The target was a bacterial protein containing a DUF1330 domain.

Target sequence: MDKAVYFISGHLDLTAQEFEQHYAPAIDQALRNQAGFVIGDASGADKLAQDYLFGKSNAVTVYHMFDTPRNNPGFPTQSGFTSDNQRDKQMTADSTCDIAWVRPGREKSGTARSLARRGGGFNV

Its binding site was made largely of loops, bordered by helices and strands. One part ran from helical D51 and F54 into a loop containing G55, S57 and N58. Beside it lay a proline-rich loop, P69 to Q78, which offered nonpolar rings and exposed backbone groups.

The binder was a nanobody with this starting sequence: QLQLVESGGGLVQAGGSMRLSCAASRNTTSGWTGWHRQAPGKQRELVAKIGTRRIYYADSVKGRFTISRDNTKNTVYLQMNSLKVEDTAVYYCAAGVTGPRDAYWGQGTQVTVSS

Predicted complex (target, then binder):
């Protein structure tokens, strides 16, 4: 079965209002299509997405580096990475498309790098 | 690989209480365990879900149902109080302990609330 798996990424300081505007509609559409999700453990976009999804989807995996995730409401985890880059590459490999928003002026952010890793084949 | 067995269902009068149990064949504490229900002619819906740091309840059961976990027995409970006829359904236990796509499911236990 070739179901979509979304790599959700975004800024560490993403606000709840930015999440509602730029993330929630795309996540809701992905939920209607029974998609899966891979998410990091950081603050901001990661944490907001985790909290949003916990009552809405069983198909979520949280990726983290250290012994325990910084944030996780109770999703299964994947760890054992030795760098942020290794973790993020695995998340791209484990997913088929992205849900992400690059704030104007932040084109050199980690969020922008994650989107570029998929070779410009963005799903937005 | 993971087996889930529900028990504790049956017939109860409206306003009554009942406790469901979900026994797991192995530890599920690294992920989530939850209860879903399916009433006749309706889609299966999430009722309550317990994770490592969060608990979720559907709006229709908040304040009446409580999910809890006994890790020494690999068992998750659903305490159902102030039961209503619309709570009548088959209740399924589910757990997610591996991978982004798959949950393990029990075979279900019938709960019937009579008026």
């Amino acid at each position: 079965m070739d179901k979509a798996v979304y790599f959700i990424s975004g800024h560490l300081d993403l606000t709840a209002q930015e999440f509602e505007q730029h993330y929630a509609p795309a996540i809701d559409q992905a939920l209607r299509n029974q998609a899966g999700f891979v998410i990091g453990d950081a603050s901001g976009a990661d944490k907001l997405a985790q909290d949003y999804l916990f009552g809405k989807s069983n198909a979520v995996t949280v990726y983290h580096m250290f012994d325990t995730p910084r944030n996780n409401p109770g999703f299964p985890t994947q760890s054992g990475f030795t760098s942020d880059n290794q973790r993020d590459k695995q998340m791209t490999a484990d997913s088929t498309c992205d849900i992400a928003w690059v704030r104007p002026g932040r084109e050199k952010s980690g969020t922008a790098r994650s989107l570029a890793r998929r070779g410009g084949g963005f799903n937005v | 690989q993971l087996q889930l067995v529900e028990s504790g269902g049956g017939l109860v009068q409206a306003g009554g209480s009942m406790r469901l149990s979900c026994a797991a064949s192995r530890n599920t504490t690294s992920g989530w365990t939850g209860w879903h229900r399916q009433a006749p002619g309706k889609q299966r819906e999430l009722v309550a879900k317990i994770g490592t740091r969060r608990i979720y309840y559907a709006d229709s059961v908040k304040g009446r149902f409580t999910i809890s976990r006994d890790n020494t027995k690999n068992t998750v409970y659903l305490q159902m109080n102030s039961l209503k006829v619309e709570d009548t359904a088959v209740y399924y236990c589910a757990a997610g302990v591996t991978g982004p796509r798959d949950a393990y499911w029990g075979q279900g236990t019938q709960v019937t609330v009579s008026s």

Numbering is sequential along each chain and follows no antibody scheme. The nanobody initially met the site through W32 in CDR1, framework residue L46, and K49, T52, R53, R54 and Y56 in CDR2. Every structure described here, and every gain, loss or lack of change, was computed rather than measured.

The first variant carried Y56V, at a CDR2 tyrosine that lay against target F54 and G55. It was predicted to bind better and became the parent sequence. Valine kept the contact with F54, and binder W32 now also rested against that ring. A compact hydrophobic side chain apparently sufficed here, although the contacts did not establish the source of the gain.

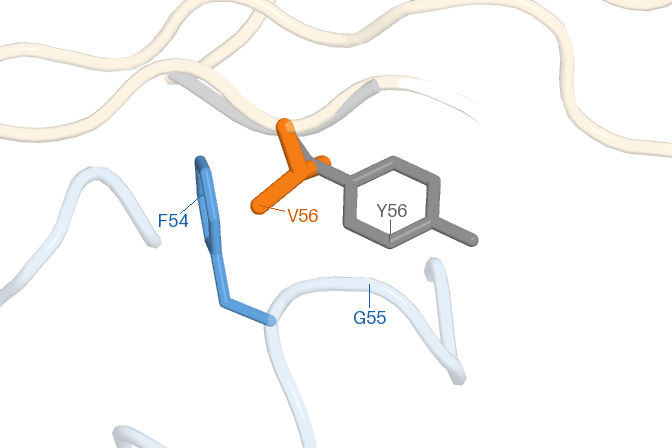
Y56V is shown with the old side chain in gray, the new one in orange, and target F54 and G55 in blue. Only one of the repeated predictions is pictured each time, with dashes for its possible hydrogen bonds; the discussion ignores those that don't recur across predictions.

T52Y+G96F altered two binder loops. T52 in CDR2 had shared a backbone hydrogen bond with target P73, while G96 in CDR3 had grazed target P76. Predicted affinity was far lower, and the variant could not be placed reliably on the target. Aromatic rings may have been too large so near the proline-rich loop, but the pair did not reveal which mutation was responsible.

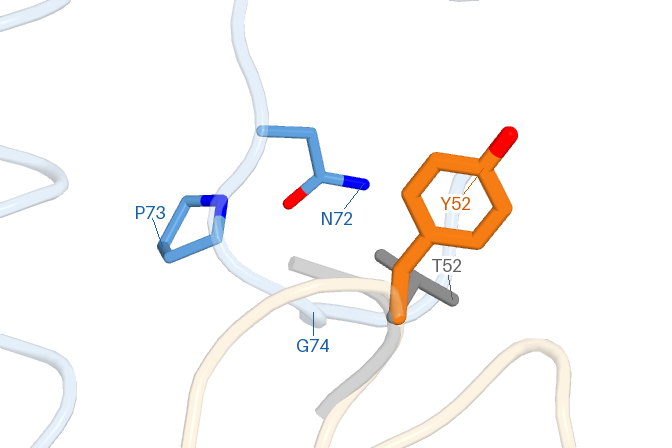
T52Y is overlaid on the parent's pose beside target N72, P73 and G74.

G31A added a methyl group to a CDR1 glycine in light contact with target G74, F75 and P76. The modelled interface deteriorated sharply, leaving no dependable binding geometry. Glycine permits both close approach and unusual backbone angles, and either property may have been needed here.

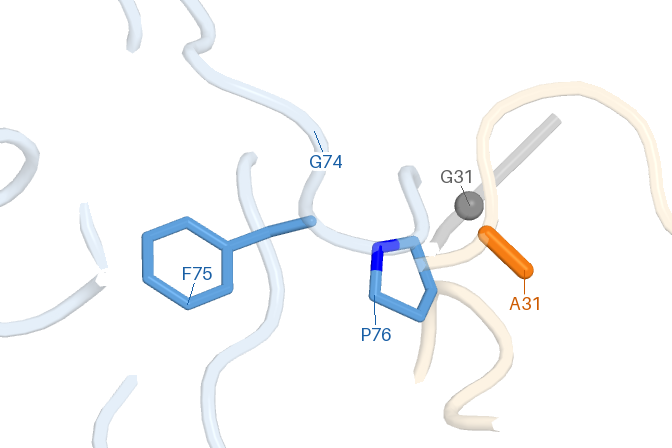
G31A is superimposed on the parent's pose with target G74, F75 and P76.

W32F changed the neighbouring tryptophan, which had rested against target F54, N58 and F75 and formed a backbone hydrogen bond with G74. This variant was predicted to bind much worse. No convincing complex emerged, suggesting that an aromatic ring alone was insufficient and that the broader indole was needed to span the two parts of the site.

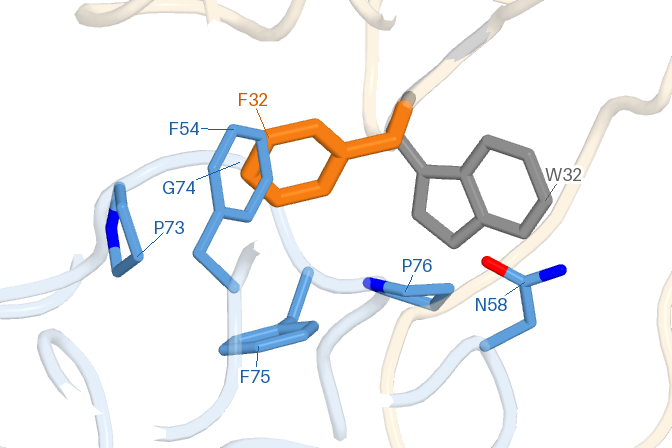
W32F is laid onto the parent's pose among target F54, N58 and P73 to P76.

In CDR3, T98I replaced a threonine that was hydrogen-bonded to the backbone of target T77. Predicted affinity fell far below that of the parent sequence. Isoleucine, which has no hydroxyl, only brushed target P76, and the hydrogen bond from binder H36 to target N58 also disappeared. The larger side chain may have disturbed the fit beyond its own position.

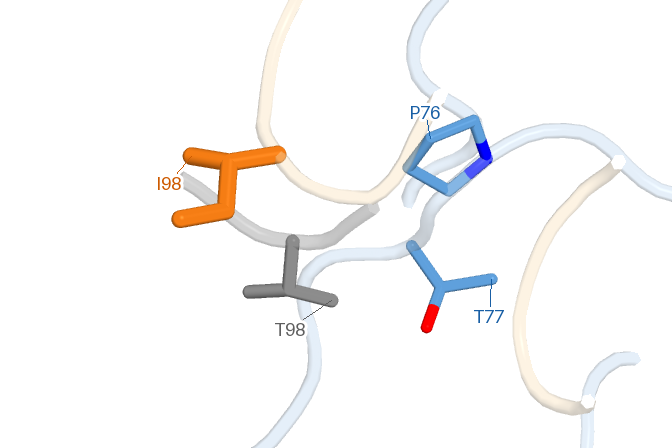
T98I is shown beside target P76 and T77.

S30A removed the hydroxyl from a CDR1 serine at the edge of target F75 and P76. The variant was predicted to bind worse. Alanine retained a marginal contact with F75, and binder T52 settled against target G74, but binder R53 lost its packing with target P73 and binder T98 its bond to target T77. Serine may therefore have acted indirectly, by supporting the shape of the binding loops.

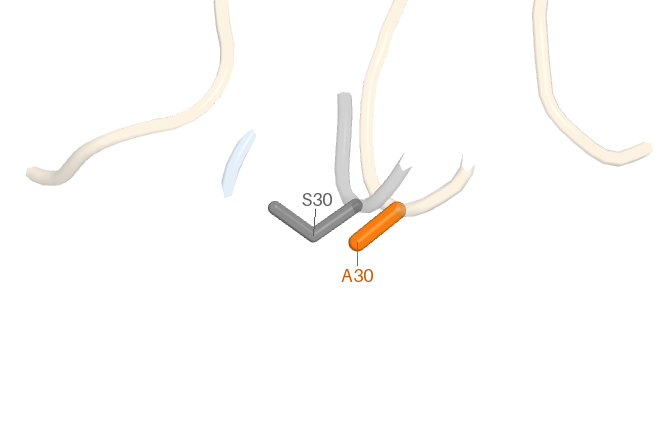
S30A is shown with no target residue close enough to be drawn.

G96S placed a small polar side chain on the CDR3 glycine that skimmed target P76. The modelled interface deteriorated severely, and the nanobody's position became uncertain. Since even serine was not accommodated, space or backbone geometry probably called for glycine. G96F might thus have been enough to account for the earlier double mutant's decline.

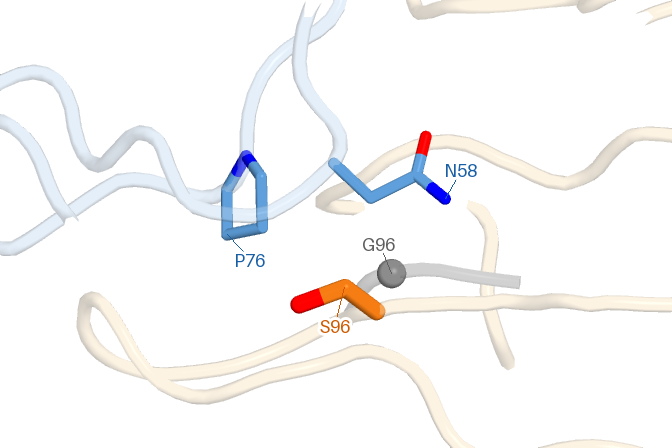
G96S is shown near target N58 and P76.

W32T+R101I combined a mutation of the tryptophan spanning target F54, N58 and F75 with one of a CDR3 arginine that lightly touched target V5, N58, A59 and D94. Predicted affinity was much lower, with no reliable bound arrangement. Loss of the indole was a plausible cause given W32F, while the effect of R101I could not be separated.

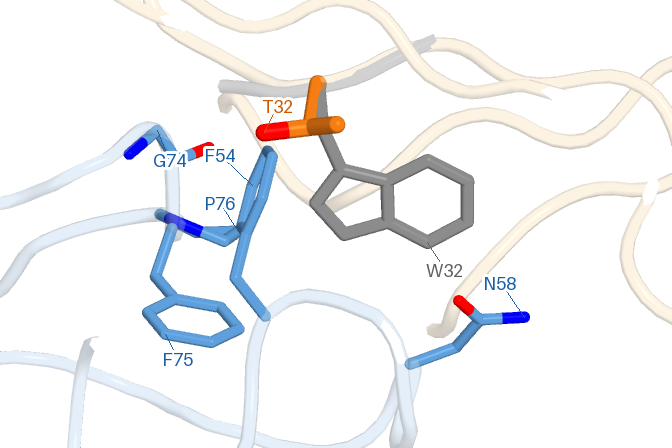
W32T is overlaid on the parent's pose with target F54, N58 and G74 to P76.

K49Y exchanged a CDR2 lysine that lay along target F54 and hydrogen-bonded to N58 and to the backbones of F54 and S57. The variant was predicted to bind far worse, and no trustworthy complex was obtained. Lysine's ammonium group can donate to several oxygens at once, which suits the end of a helix. A rigid ring with a single hydroxyl probably could not do the same.

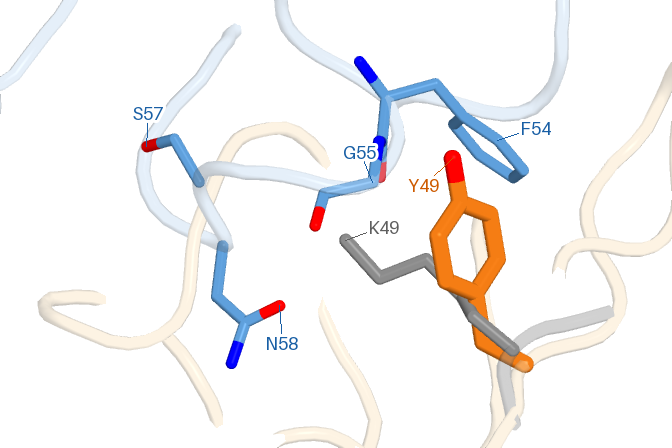
K49Y is superimposed on the parent's pose beside target F54, G55, S57 and N58.

T52N+G99P changed the CDR2 threonine whose backbone bonded to target P73, together with a CDR3 glycine that had no persistent target contact. The modelled interface improved, and both mutations joined Y56V in the parent sequence. The new proline lay against target T61 and P76, whereas the asparagine only grazed target P73 and G74. Proline may have added nonpolar contact and stiffened CDR3, though this variant could not apportion the gain. Binder T98 lost its bond to target T77, so that bond alone was unlikely to explain the T98I result.

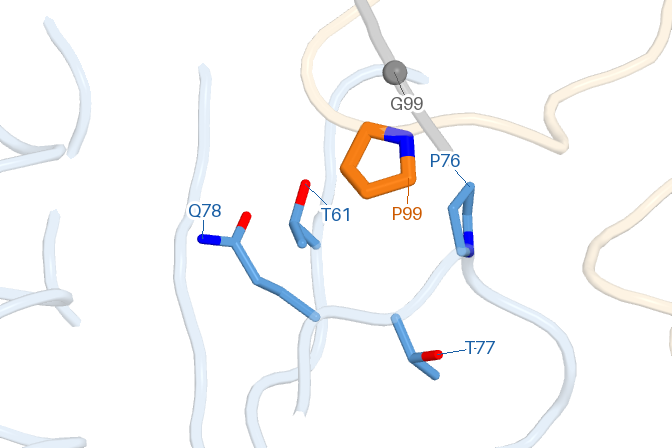
G99P is shown with target T61, P76, T77 and Q78.

S30N+G51P involved two binder residues with only slight contacts, S30 near target F75 and P76, and G51 near target F54, P73 and G74. Predicted affinity dropped steeply, and the model gave no credible placement. Proline could have distorted the CDR2 backbone, or asparagine could have unsettled CDR1; the two effects were not distinguished.

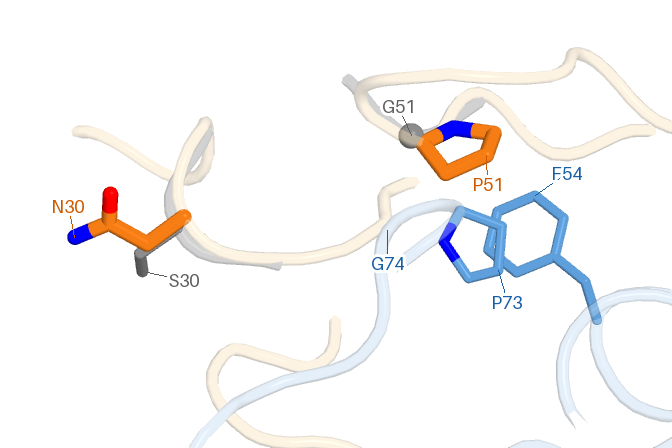
S30N+G51P is laid onto the parent's pose near target F54, P73 and G74.

V56Y restored the original tyrosine where valine now contacted both target F54 and G55. Predicted affinity was essentially unchanged, and the parent sequence kept valine. Tyrosine rested on the same residues, suggesting that either side chain could cover this patch and that valine's earlier advantage depended on the surrounding sequence.

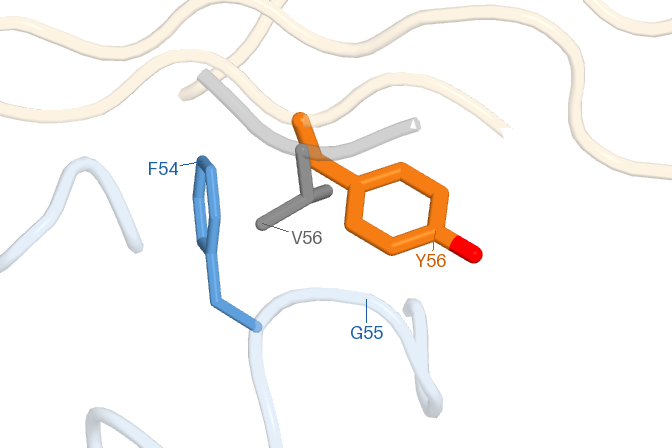
V56Y is shown against target F54 and G55.

G31Y introduced an aromatic ring at the CDR1 glycine that skirted target G74, F75 and P76. The variant was predicted to bind much worse and had no well-defined bound position. As both alanine and tyrosine had fared badly, this position appeared to need glycine's lack of bulk or its conformational freedom.

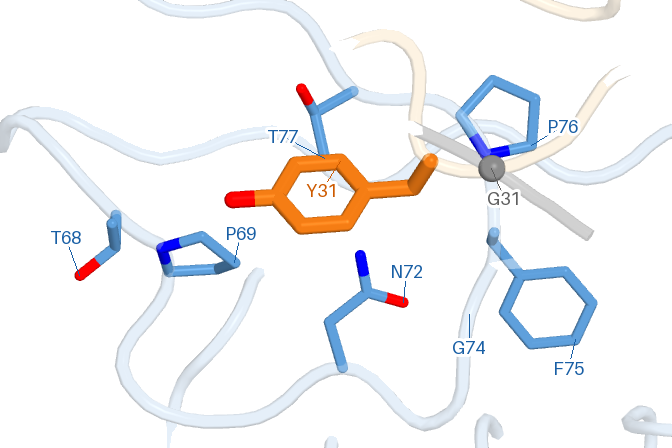
G31Y is shown among target T68, P69, N72 and G74 to T77.

K49F put phenylalanine in place of the lysine that bonded to target F54, S57 and N58. The modelled interface deteriorated greatly, to the point that no contacts could be assigned with confidence. A phenyl ring cannot supply those hydrogen bonds, and together with K49Y the result pointed to a need for a flexible, charged donor.

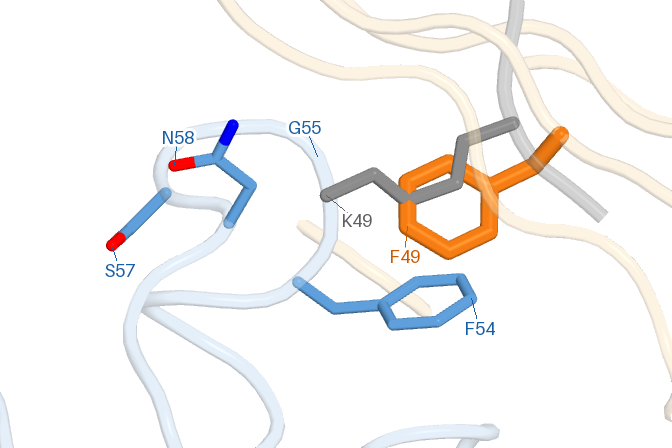
K49F is shown beside target F54, G55, S57 and N58.

P100L replaced a CDR3 proline that made no lasting contact with the target. Predicted affinity was higher, and the mutation was carried into the parent sequence. Leucine lay against target D94, and its backbone hydrogen-bonded to target T61. Binder W32 also gained packing with target G74, while binder P99 gave up its packing with target P76. Unlike proline, leucine has a backbone NH and a projecting side chain, and both may have helped CDR3 engage this edge of the site.

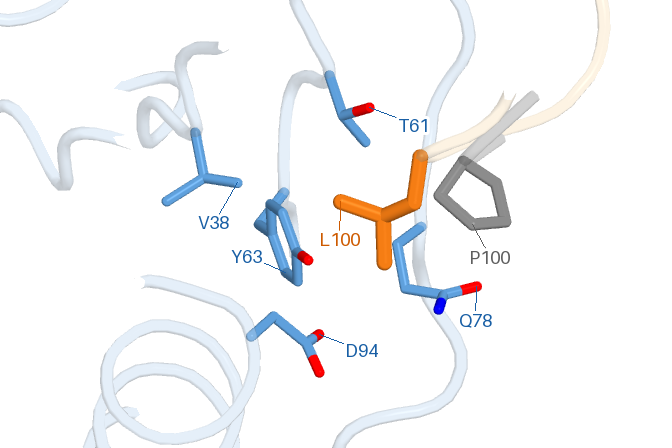
P100L is shown with target V38, T61, Y63, Q78 and D94.

V56Y+P99G returned two binder positions to their starting residues. V56 had been touching target F54, and P99 target T61, T77 and Q78. The variant was predicted to bind worse. Tyrosine covered target F54 and G55, but glycine made no stable contact. Binder L100 lost its hold on target T61 and D94, and binder W32 its packing with target F54, although binder T98 again bonded to target T77. Because V56Y alone had been neutral in an earlier parent, removal of the proline was the likelier cause, perhaps because it had held the adjacent leucine in place.

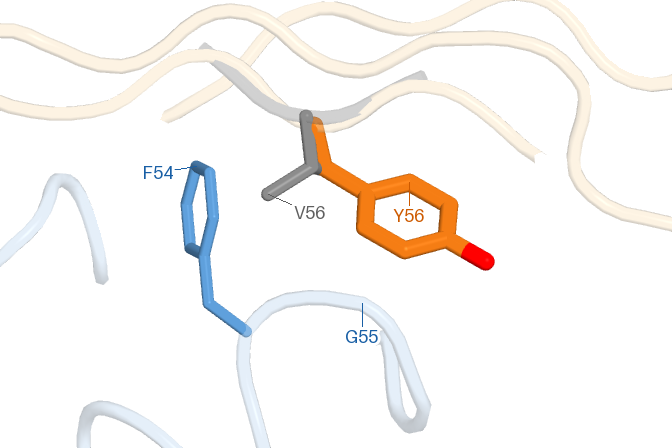
The V56Y mutation of this pair is shown beside target F54 and G55.

The best design overall carried Y56V+T52N+G99P+P100L. It was predicted to bind far better than the starting nanobody, and its interface was modelled with confidence.

Final sequence: QLQLVESGGGLVQAGGSMRLSCAASRNTTSGWTGWHRQAPGKQRELVAKIGNRRIVYADSVKGRFTISRDNTKNTVYLQMNSLKVEDTAVYYCAAGVTPLRDAYWGQGTQVTVSS

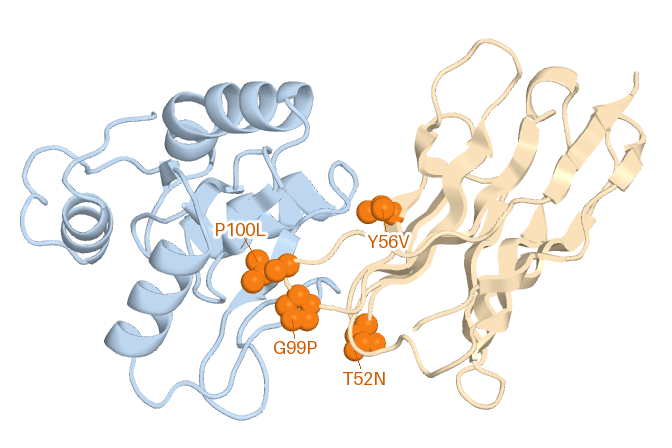
The whole final complex is shown with the target in pale blue, the binder in pale orange, and the side chains that differ from the start as orange spheres.

Against this target, the predictions favored a binder with tryptophan at position 32, bridging target F54, N58, G74 and F75, and lysine at 49, donating hydrogen bonds where the helix ended. Several unmutated binder residues completed this core: H36 bonded to target N58, L46 covered target G55, R53 and R54 paired with the backbone of target P73, and R54 formed a salt bridge with target D51. Binder position 56 accepted valine or tyrosine over target F54. In CDR3, the models preferred a rigid proline at 99 followed by leucine at 100, reaching target T61, T77, Q78 and D94. Asparagine at binder position 52 was compatible with this arrangement but had no demonstrated benefit of its own.

The predictions disfavored smaller residues at binder position 32, aromatic rings at 49, and the nonpolar replacements tried for S30 and T98. They also argued against adding side chains at binder G31 and G96, where sparse contact with the target's proline-rich loop did not appear to mean that there was room to fill.